Biochemist: The target is a sulfurtransferase TusA family protein from an Armatimonadota bacterium: MTEIKADASLDCKGLLCPKPMVEMFKKMRGLIPGQILEVLSDDELAKKNIPDWCTKTGNEYLGFTEENKLLRFFVKKRA

The starting antibody Fv has heavy (HC) and light (LC) chains, each numbered sequentially: VH: QVQLQESGPGLVKPSETLSLTCTVSGYSITSGAAWNWIRQPFGKGLEWMGYIIYNGRTYFNPSLKNRVTISRDTSKNQFSLKLSSVTAADTAVYYCARYDSPDHPMYWGQGTTVTVSS VL: DIQMTQSPSSLSASVGDRVTITCRASQDIDDVINWYQQKPGKAPKLLIYYDDSLQSGVPSRFSGSGSGTDYTFTISSLQPEDIATYFCQQLGSDSYTFGGGTKLEIK

In silico complex, binder last:
């Protein structure tokens, strides 16, 4: 299992679409290309919504992990 | 492809309740997104009225909060607007719209005109 | 709730002119602002999202800029087909507030 180390973390527990994507946009503005953002979520639909957001914005989706209903998404800031 | 179509009476009497339905095809309203009602009085600006999100939670414009109800019928893939105690000031084109995130256009219905008149 | 004050409410300009429309938010909206074009009898069409990102298929003469509470939409060289009403919308909160609109006419 490859461990991904994030440069920043965003807590979206308790948030539902479209709010997490707005918060991701805000947080990404503070990152430089190649940095990795970890996004925490308890919304099952984030498994679809976050990859879709990455596709539209050009950021790289690295995948997610799940433990005890907590989802951890990893997104790499585009160049 | 996602399509939204408004339906309902074009004429409503003052003090009565305006009721509109948006029929959605090409996307399930429980699969994501915020499902919005937006209106535009003739020759005026757009007013966001409220939305219902994919889990059924609703949010309303505070200026309309006491008069607006938004609901859904998931078996028909529809969401609906009720606006109570209407007056001539509620005469407008009413749009339903899907919002996913700021980086997507809202998917807009064609709009339906509702006239409030005796 | 976030108020959006759009100015001017109407504007008349000649083909080739640079046109500028502004929106001021009652509080910081973190660049989560869209700009729309609306032609008579039609639903609004998205031109600019996230303040300065150009929607696919939209001509490059349209642009957006700003930060915090002050945002600007620009048409660099006005064309005849740009006759429309223009709106800003903030989407950075739980309410999706529109500006009052700017009716653009060509002399």
């Amino acid at each position: 299992m490859t461990e991904i180390k994030a440069d920043a973390s965003l807590d979206c527990k308790g948030l539902l679409c479209p709010k997490p994507m707005v918060e991701m946009f805000k947080k990404m503005r503070g990152l430089i290309p190649g940095q990795i953002l970890e996004v925490l979520s308890d919304d099952e639909l984030a498994k679809k919504n976050i990859p879709d957001w990455c596709t539209k914005t050009g950021n790289e989706y690295l995948g997610f992990t799940e433990e005890n209903k907590l989802l951890r998404f990893f997104v790499k800031k585009r160049a | 492809q996602v399509q939204l179509q408004e339906s309902g009476p074009g004429l409503v009497k003052p003090s009565e309740t305006l009721s509109l339905t948006c029929t959605v095809s090409g996307y399930s309203i429980t699969s994501g997104a915020a499902w919005n009602w937006i209106r535009q009085p003739f020759g005026k600006g757009l007013e966001w009225m409220g939305y219902i999100i994919y889990n059924g939670r609703t949010y309303f414009n505070p200026s309309l909060k006491n008069r607006v109800t938004i609901s859904r019928d998931t078996s028909k893939n529809q969401f609906s607007l009720k606006l109570s105690s209407v007056t001539a000031a509620d005469t407008a084109v009413y749009y339903c719209a899907r919002y996913d995130s700021p980086d997507h256009p809202m998917y807009w219905g064609q709009g339906t005109t509702v006239t409030v008149s005796s | 709730d976030i108020q959006m004050t759009q100015s001017p409410s109407s504007l008349s300009a000649s083909v080739g002119d640079r046109v500028t429309i502004t929106c001021r938010a009652s509080q910081d909206i973190d660049d989560v602002i869209n700009w729309y074009q609306q032609k008579p009898g039609k639903a609004p069409k998205l031109l600019i999202y996230y303040d300065d990102s150009l929607q696919s298929g939209v001509p490059s003469r349209f642009s957006g800029s700003g930060s915090g509470t002050d945002y600007t939409f620009t048409i660099s060289s006005l064309q005849p087909e740009d006759i429309a009403t223009y709106f800003c919308q903030q989407l950075g909160s739980d309410s999706y507030t529109f500006g009052g609109g700017t009716k653009l006419e060509i002399k």

Structural biologist: All structures and binding changes here are computed predictions, not measurements.

Biochemist: What does LC D30L do?

Structural biologist: Predicted affinity is lower. In CDR-L1, the aspartate forms a salt bridge with target K26 and a backbone hydrogen bond to target R29. Leucine cannot pair charges, a plausible cost, though the variant has no reliable pose.

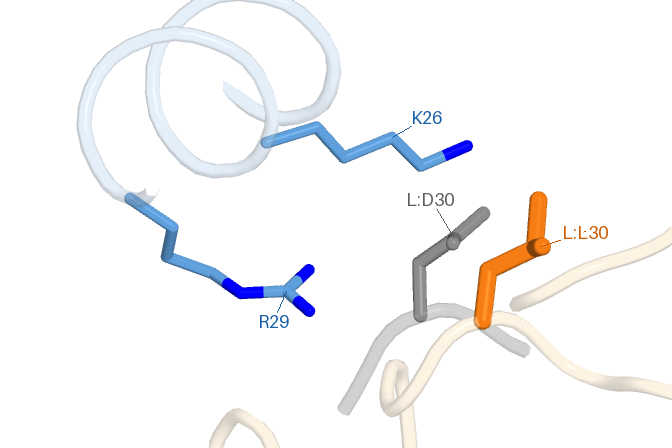
LC D30L overlaid on the earlier pose near target K26 and R29, with the old side chain gray, the new orange and target residues blue. Dashes in these pictures mark polar contacts in a single prediction; the discussion ignores those that don't recur across predictions.

Biochemist: What about LC Y50L/L91W?

Structural biologist: That pair is expected to reduce affinity. In CDR-L2, leucine keeps the tyrosine's contact with target F25 but loses its hydrogen bond to target W53. CDR-L3 position 91 trades a glancing contact with target V22 for packing on P18, and HC D103 stops packing against target K56. Either mutation could be responsible.

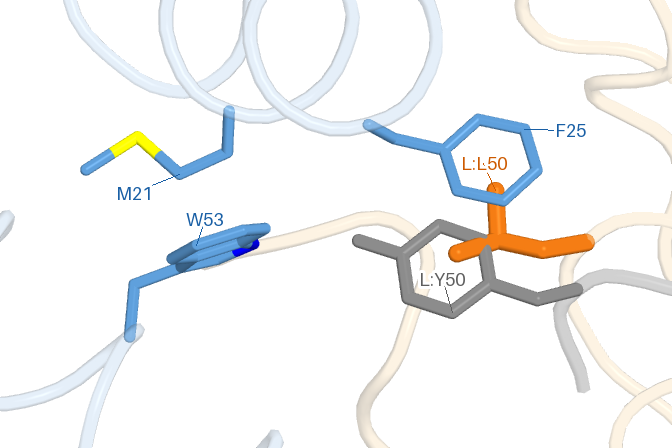
LC Y50L beside target M21, F25 and W53.

Biochemist: And HC N55G/S101K with LC D94P?

Structural biologist: It is far inferior by the score, with no dependable pose. HC S101 in CDR-H3 normally rests against target M21, while HC N55 and LC D94 only graze target L16 and K19, respectively. Lysine may crowd the serine's site, but glycine and proline could also reshape their loops.

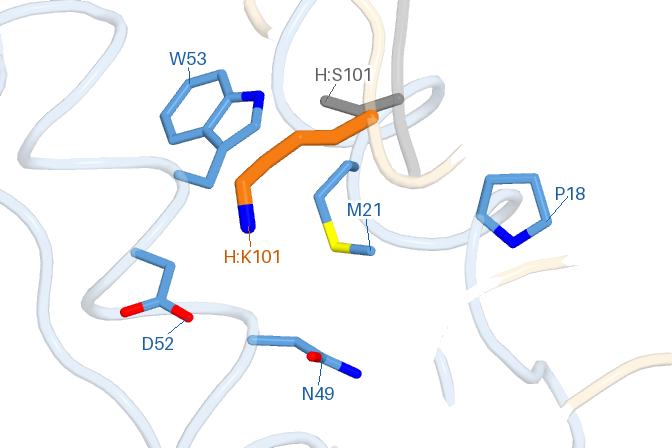
HC S101K overlaid on the earlier pose near target P18, M21, N49, D52 and W53.

Biochemist: How does HC Y27D/Y54W with LC D94T fare?

Structural biologist: Predicted affinity is much lower. HC Y54 in CDR-H2 lies against target L16, C17 and L45, hydrogen bonding to D43 and the C17 backbone. The other two positions hardly reach the target. Disturbing that network may matter, but the variant's placement is too uncertain to tell.

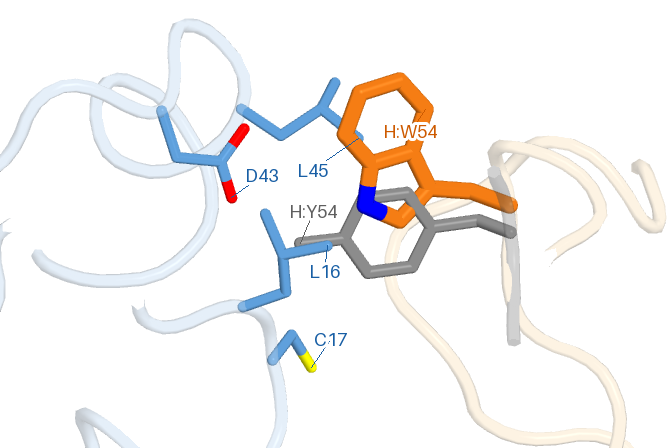
HC Y54W overlaid on the earlier pose near target L16, C17, D43 and L45.

Biochemist: What of HC N55D/Y99E with LC Q55K?

Structural biologist: It is predicted to diminish binding sharply, and no clear pose emerges. HC Y99 in CDR-H3 packs against target P18, whereas HC N55 and LC Q55 make marginal contacts. Glutamate probably suits that nonpolar ring poorly, though three charges change together.

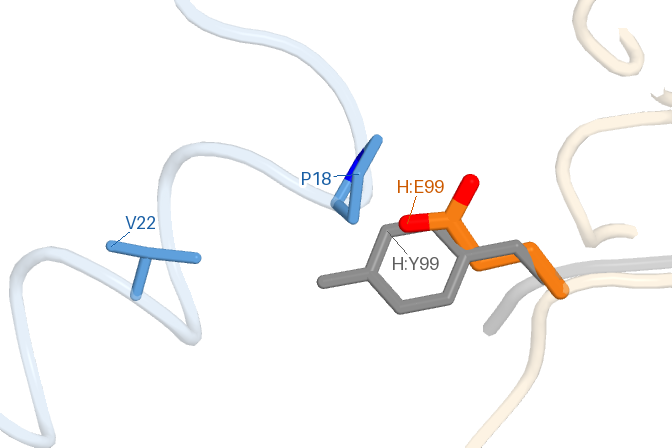
HC Y99E overlaid on the earlier pose near target P18 and V22.

Biochemist: And HC Y54W with LC Y50E?

Structural biologist: Predicted affinity is about unchanged, so the start remains the working design. The pose differs: tryptophan lies against target G14, L16, D42 and D43, hydrogen bonding to D42. LC position 50 leaves target F25 and W53 for a salt bridge with K56. The new contacts may offset the lost ones.

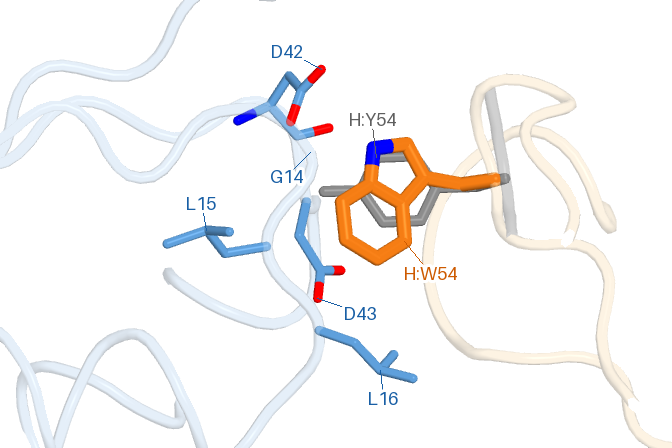
HC Y54W near target G14, L15, L16, D42 and D43, with the old binder overlaid on the new pose.

Biochemist: What does LC D31N do?

Structural biologist: It is expected to enhance affinity and becomes the working design. This CDR-L1 residue still packs against target F25 and R29, with a hydrogen bond to R29 replacing the salt bridge. Neighboring LC V32 gains contact with target K26, so the similarly sized, neutral amide may let the loop settle better.

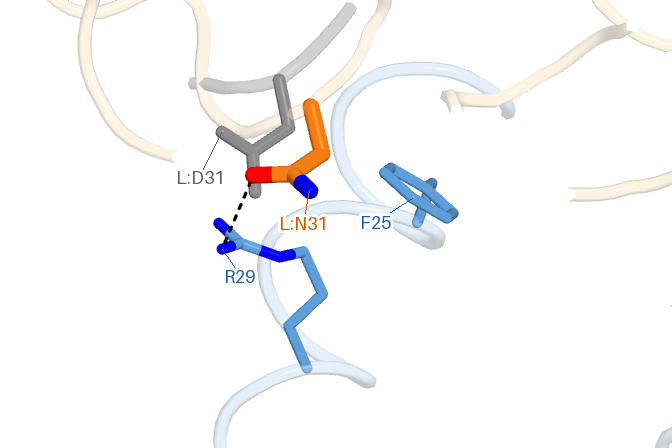
LC D31N beside target F25 and R29.

Biochemist: What about HC N55D/Y99L with LC N31D?

Structural biologist: This variant is superior by the score, and all three mutations carry forward. HC Y99 has no steady contact in the working design, whereas leucine packs against target P18, a good nonpolar match. HC position 55 stays on target L16, and the LC reversion restores the salt bridge to target R29. HC R57 gains contact with target L16 and a hydrogen bond to the G14 backbone, while HC Y54 loses its bond to target C17. Since the reversion undoes a favorable mutation, the HC pair probably supplies the gain.

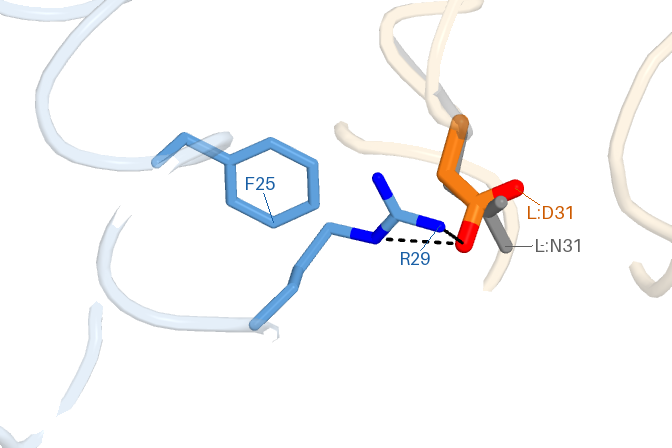
LC N31D beside target F25 and R29.

Biochemist: And HC I53V with LC S93Y?

Structural biologist: Predicted affinity is higher, making this the working design. The smaller valine keeps contact with target L16, and nearby HC Y51 now meets target P18. In CDR-L3, tyrosine brushes target K26, where serine has no stable contact. CDR-H2 may fit more snugly, but neither mutation is isolated.

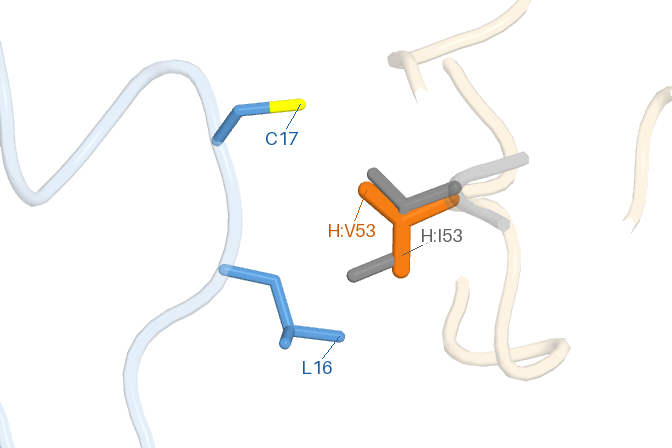
HC I53V beside target L16 and C17.

Biochemist: How does LC D31L fare?

Structural biologist: It is expected to reduce affinity greatly. The aspartate's packing on target F25 and R29 and its salt bridge give way to just a backbone hydrogen bond to R29. Hydrogen bonds from LC D30 to target R29 and LC Y49 to target K56 also vanish. The site seems to want a small polar partner for arginine, as both aspartate and asparagine are.

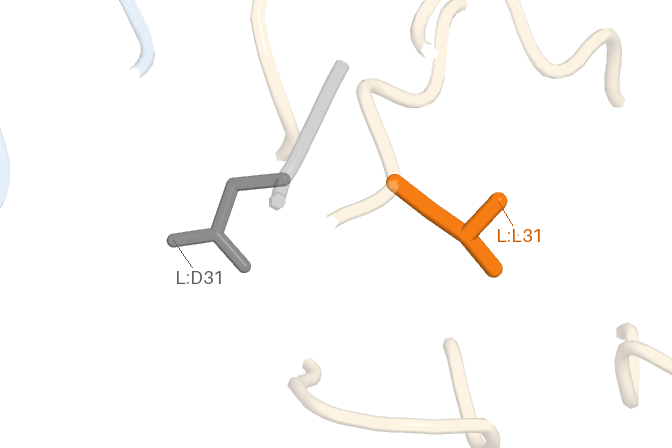
LC D31L, with the old binder overlaid on the new pose and no target residue close enough to draw.

Biochemist: What of LC G92Q/D94W?

Structural biologist: It is far inferior by the score and cannot be placed reliably. In the working design's CDR-L3, G92 makes a backbone hydrogen bond to target K26, and LC D94 forms a salt bridge with target K19. Tryptophan removes that charge, and glutamine may disfavor a backbone shape that glycine allows.

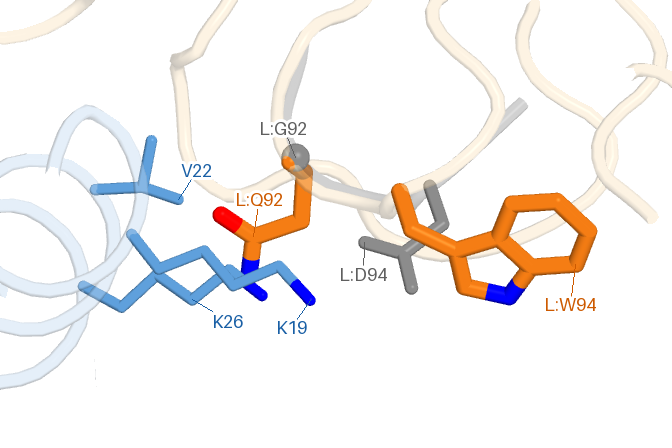
LC G92Q/D94W overlaid on the earlier pose near target K19, V22 and K26.

Biochemist: And HC S101Y with LC V32G?

Structural biologist: Predicted affinity is much lower, and the new contacts are uncertain. Glycine removes the valine side chain that sits against target V22, F25 and K26, while tyrosine may be too bulky where serine meets target M21.

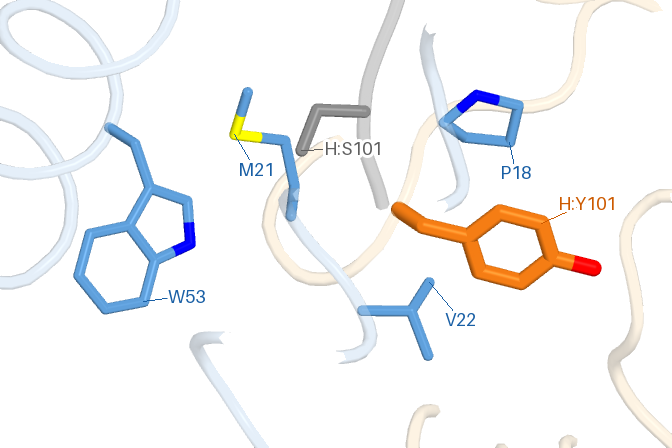
HC S101Y beside target P18, M21, V22 and W53.

Biochemist: What does HC D55E/Y59F/D103A do?

Structural biologist: It is predicted to diminish binding. The CDR-H2 positions 55 and 59 keep their respective contacts with target L16 and K19. In CDR-H3, alanine retains the backbone hydrogen bond to target K56 but loses the packing. Removing an acidic side chain beside lysine is a plausible cause, though the other mutations may contribute.

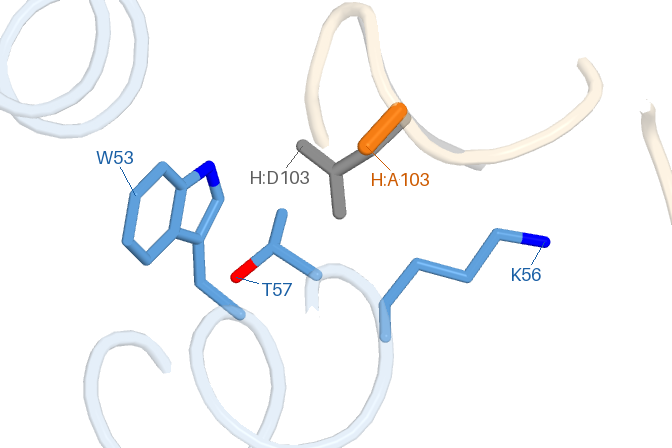
HC D103A beside target W53, K56 and T57.

Biochemist: What about HC S101T with LC Y49W?

Structural biologist: The pair is expected to reduce affinity markedly. Threonine leaves target M21 and only skims C17 and D52. In the LC framework, tryptophan contacts target K56 and T57 but loses the tyrosine's hydrogen bond to the K56 backbone. HC Y54 and P102 lose packing on target C17 and V22, respectively, and HC D103 loses its bond to target K56. Added bulk at either site may unseat the neighbors.

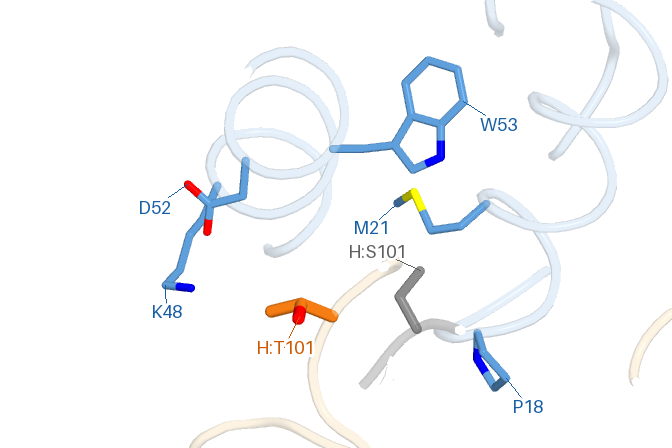
HC S101T beside target P18, M21, K48, D52 and W53.

Biochemist: And HC Y51W/R57S/Y59R?

Structural biologist: By the score it is far inferior, with no trustworthy pose. All three CDR-H2 residues normally touch the target: position 51 at P18, 57 at G14 and L16, and 59 at K19. Serine probably lacks the reach, and the new arginine may repel the lysine.

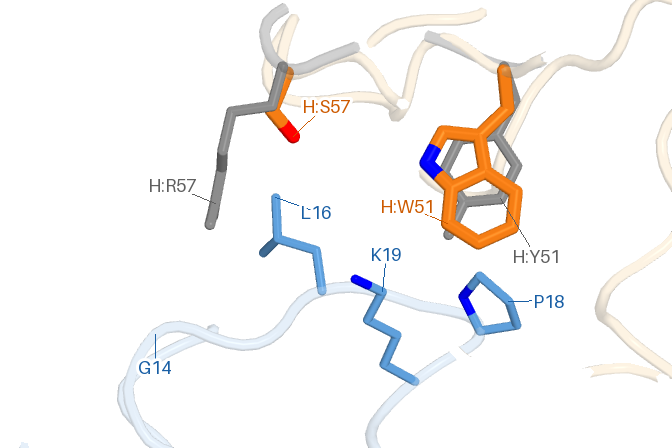
HC Y51W/R57S overlaid on the earlier pose near target G14, L16, P18 and K19.

Biochemist: How does LC Y96K fare?

Structural biologist: Predicted affinity is far lower, and the pose is unresolved. This CDR-L3 tyrosine only grazes target P18 and K19, so its contacts do not explain the size of the drop. A positive charge near target K19 may be unfavorable.

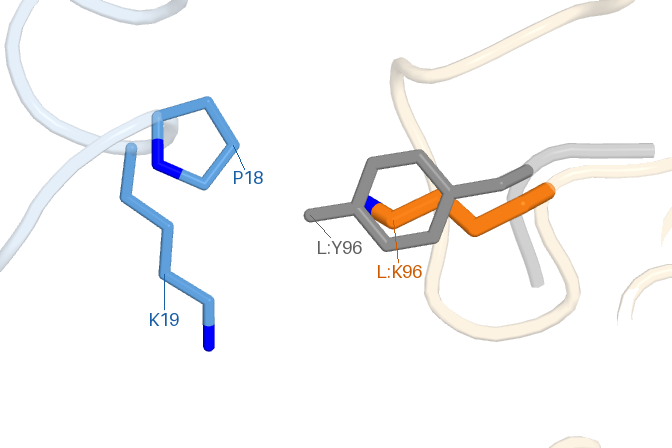
LC Y96K overlaid on the earlier pose near target P18 and K19.

Biochemist: What of HC A33T with LC Y50K/G92T?

Structural biologist: It is predicted to diminish binding severely, without a convincing pose. Lysine replaces a tyrosine that lies against target F25 and T57 and hydrogen bonds to W53. Threonine at LC 92 may disturb the backbone bond to target K26, while HC A33 in CDR-H1 scarcely reaches target C17. Their effects cannot be separated.

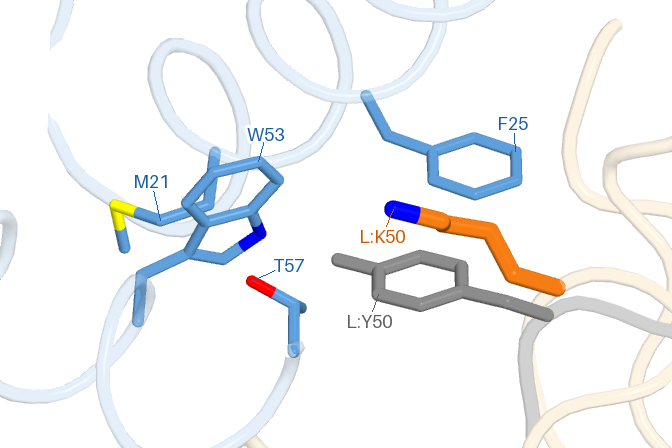
LC Y50K overlaid on the earlier pose near target M21, F25, W53 and T57.

Biochemist: Which design is best overall?

Structural biologist: HC I53V/N55D/Y99L with LC S93Y is far superior to the start by the score, with a confidently predicted interface: VH: QVQLQESGPGLVKPSETLSLTCTVSGYSITSGAAWNWIRQPFGKGLEWMGYIVYDGRTYFNPSLKNRVTISRDTSKNQFSLKLSSVTAADTAVYYCARLDSPDHPMYWGQGTTVTVSS VL: DIQMTQSPSSLSASVGDRVTITCRASQDIDDVINWYQQKPGKAPKLLIYYDDSLQSGVPSRFSGSGSGTDYTFTISSLQPEDIATYFCQQLGYDSYTFGGGTKLEIK

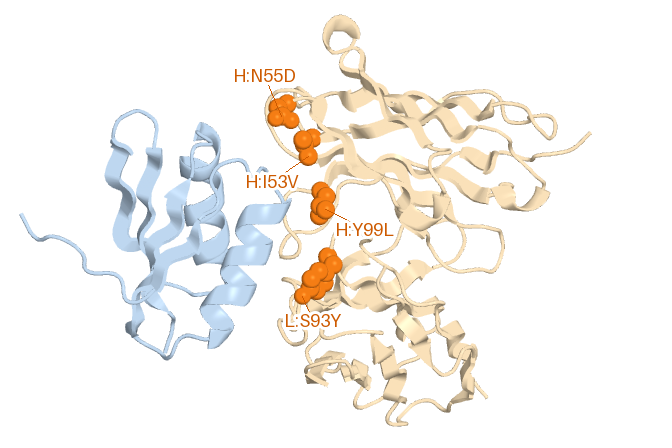
The final complex, with the target pale blue, the binder pale orange, and HC I53V/N55D/Y99L and LC S93Y as orange spheres.

Biochemist: What does this target want from a binder?

Structural biologist: The predictions favor nonpolar packing bordered by polar partners. Around target L16 and P18, that means tyrosines at HC 51 and 54, valine at 53 and leucine at 99, supported by HC D55 and R57. On the helical surface at target M21, V22 and F25, they favor a small serine at HC 101, proline at HC 102, valine at LC 32 and tyrosine at LC 50.

The target's basic residues suit acidic or small polar partners: LC D30 and aspartate or asparagine at LC 31 for target R29, LC D94 for target K19, and HC D103 for target K56. The predictions argue against leucine at LC 30 or 31 and lysine at LC 96. Less certainly, because those mutations come in combinations, they also disfavor enlarging HC S101 or LC G92 and putting a negative charge at HC 99.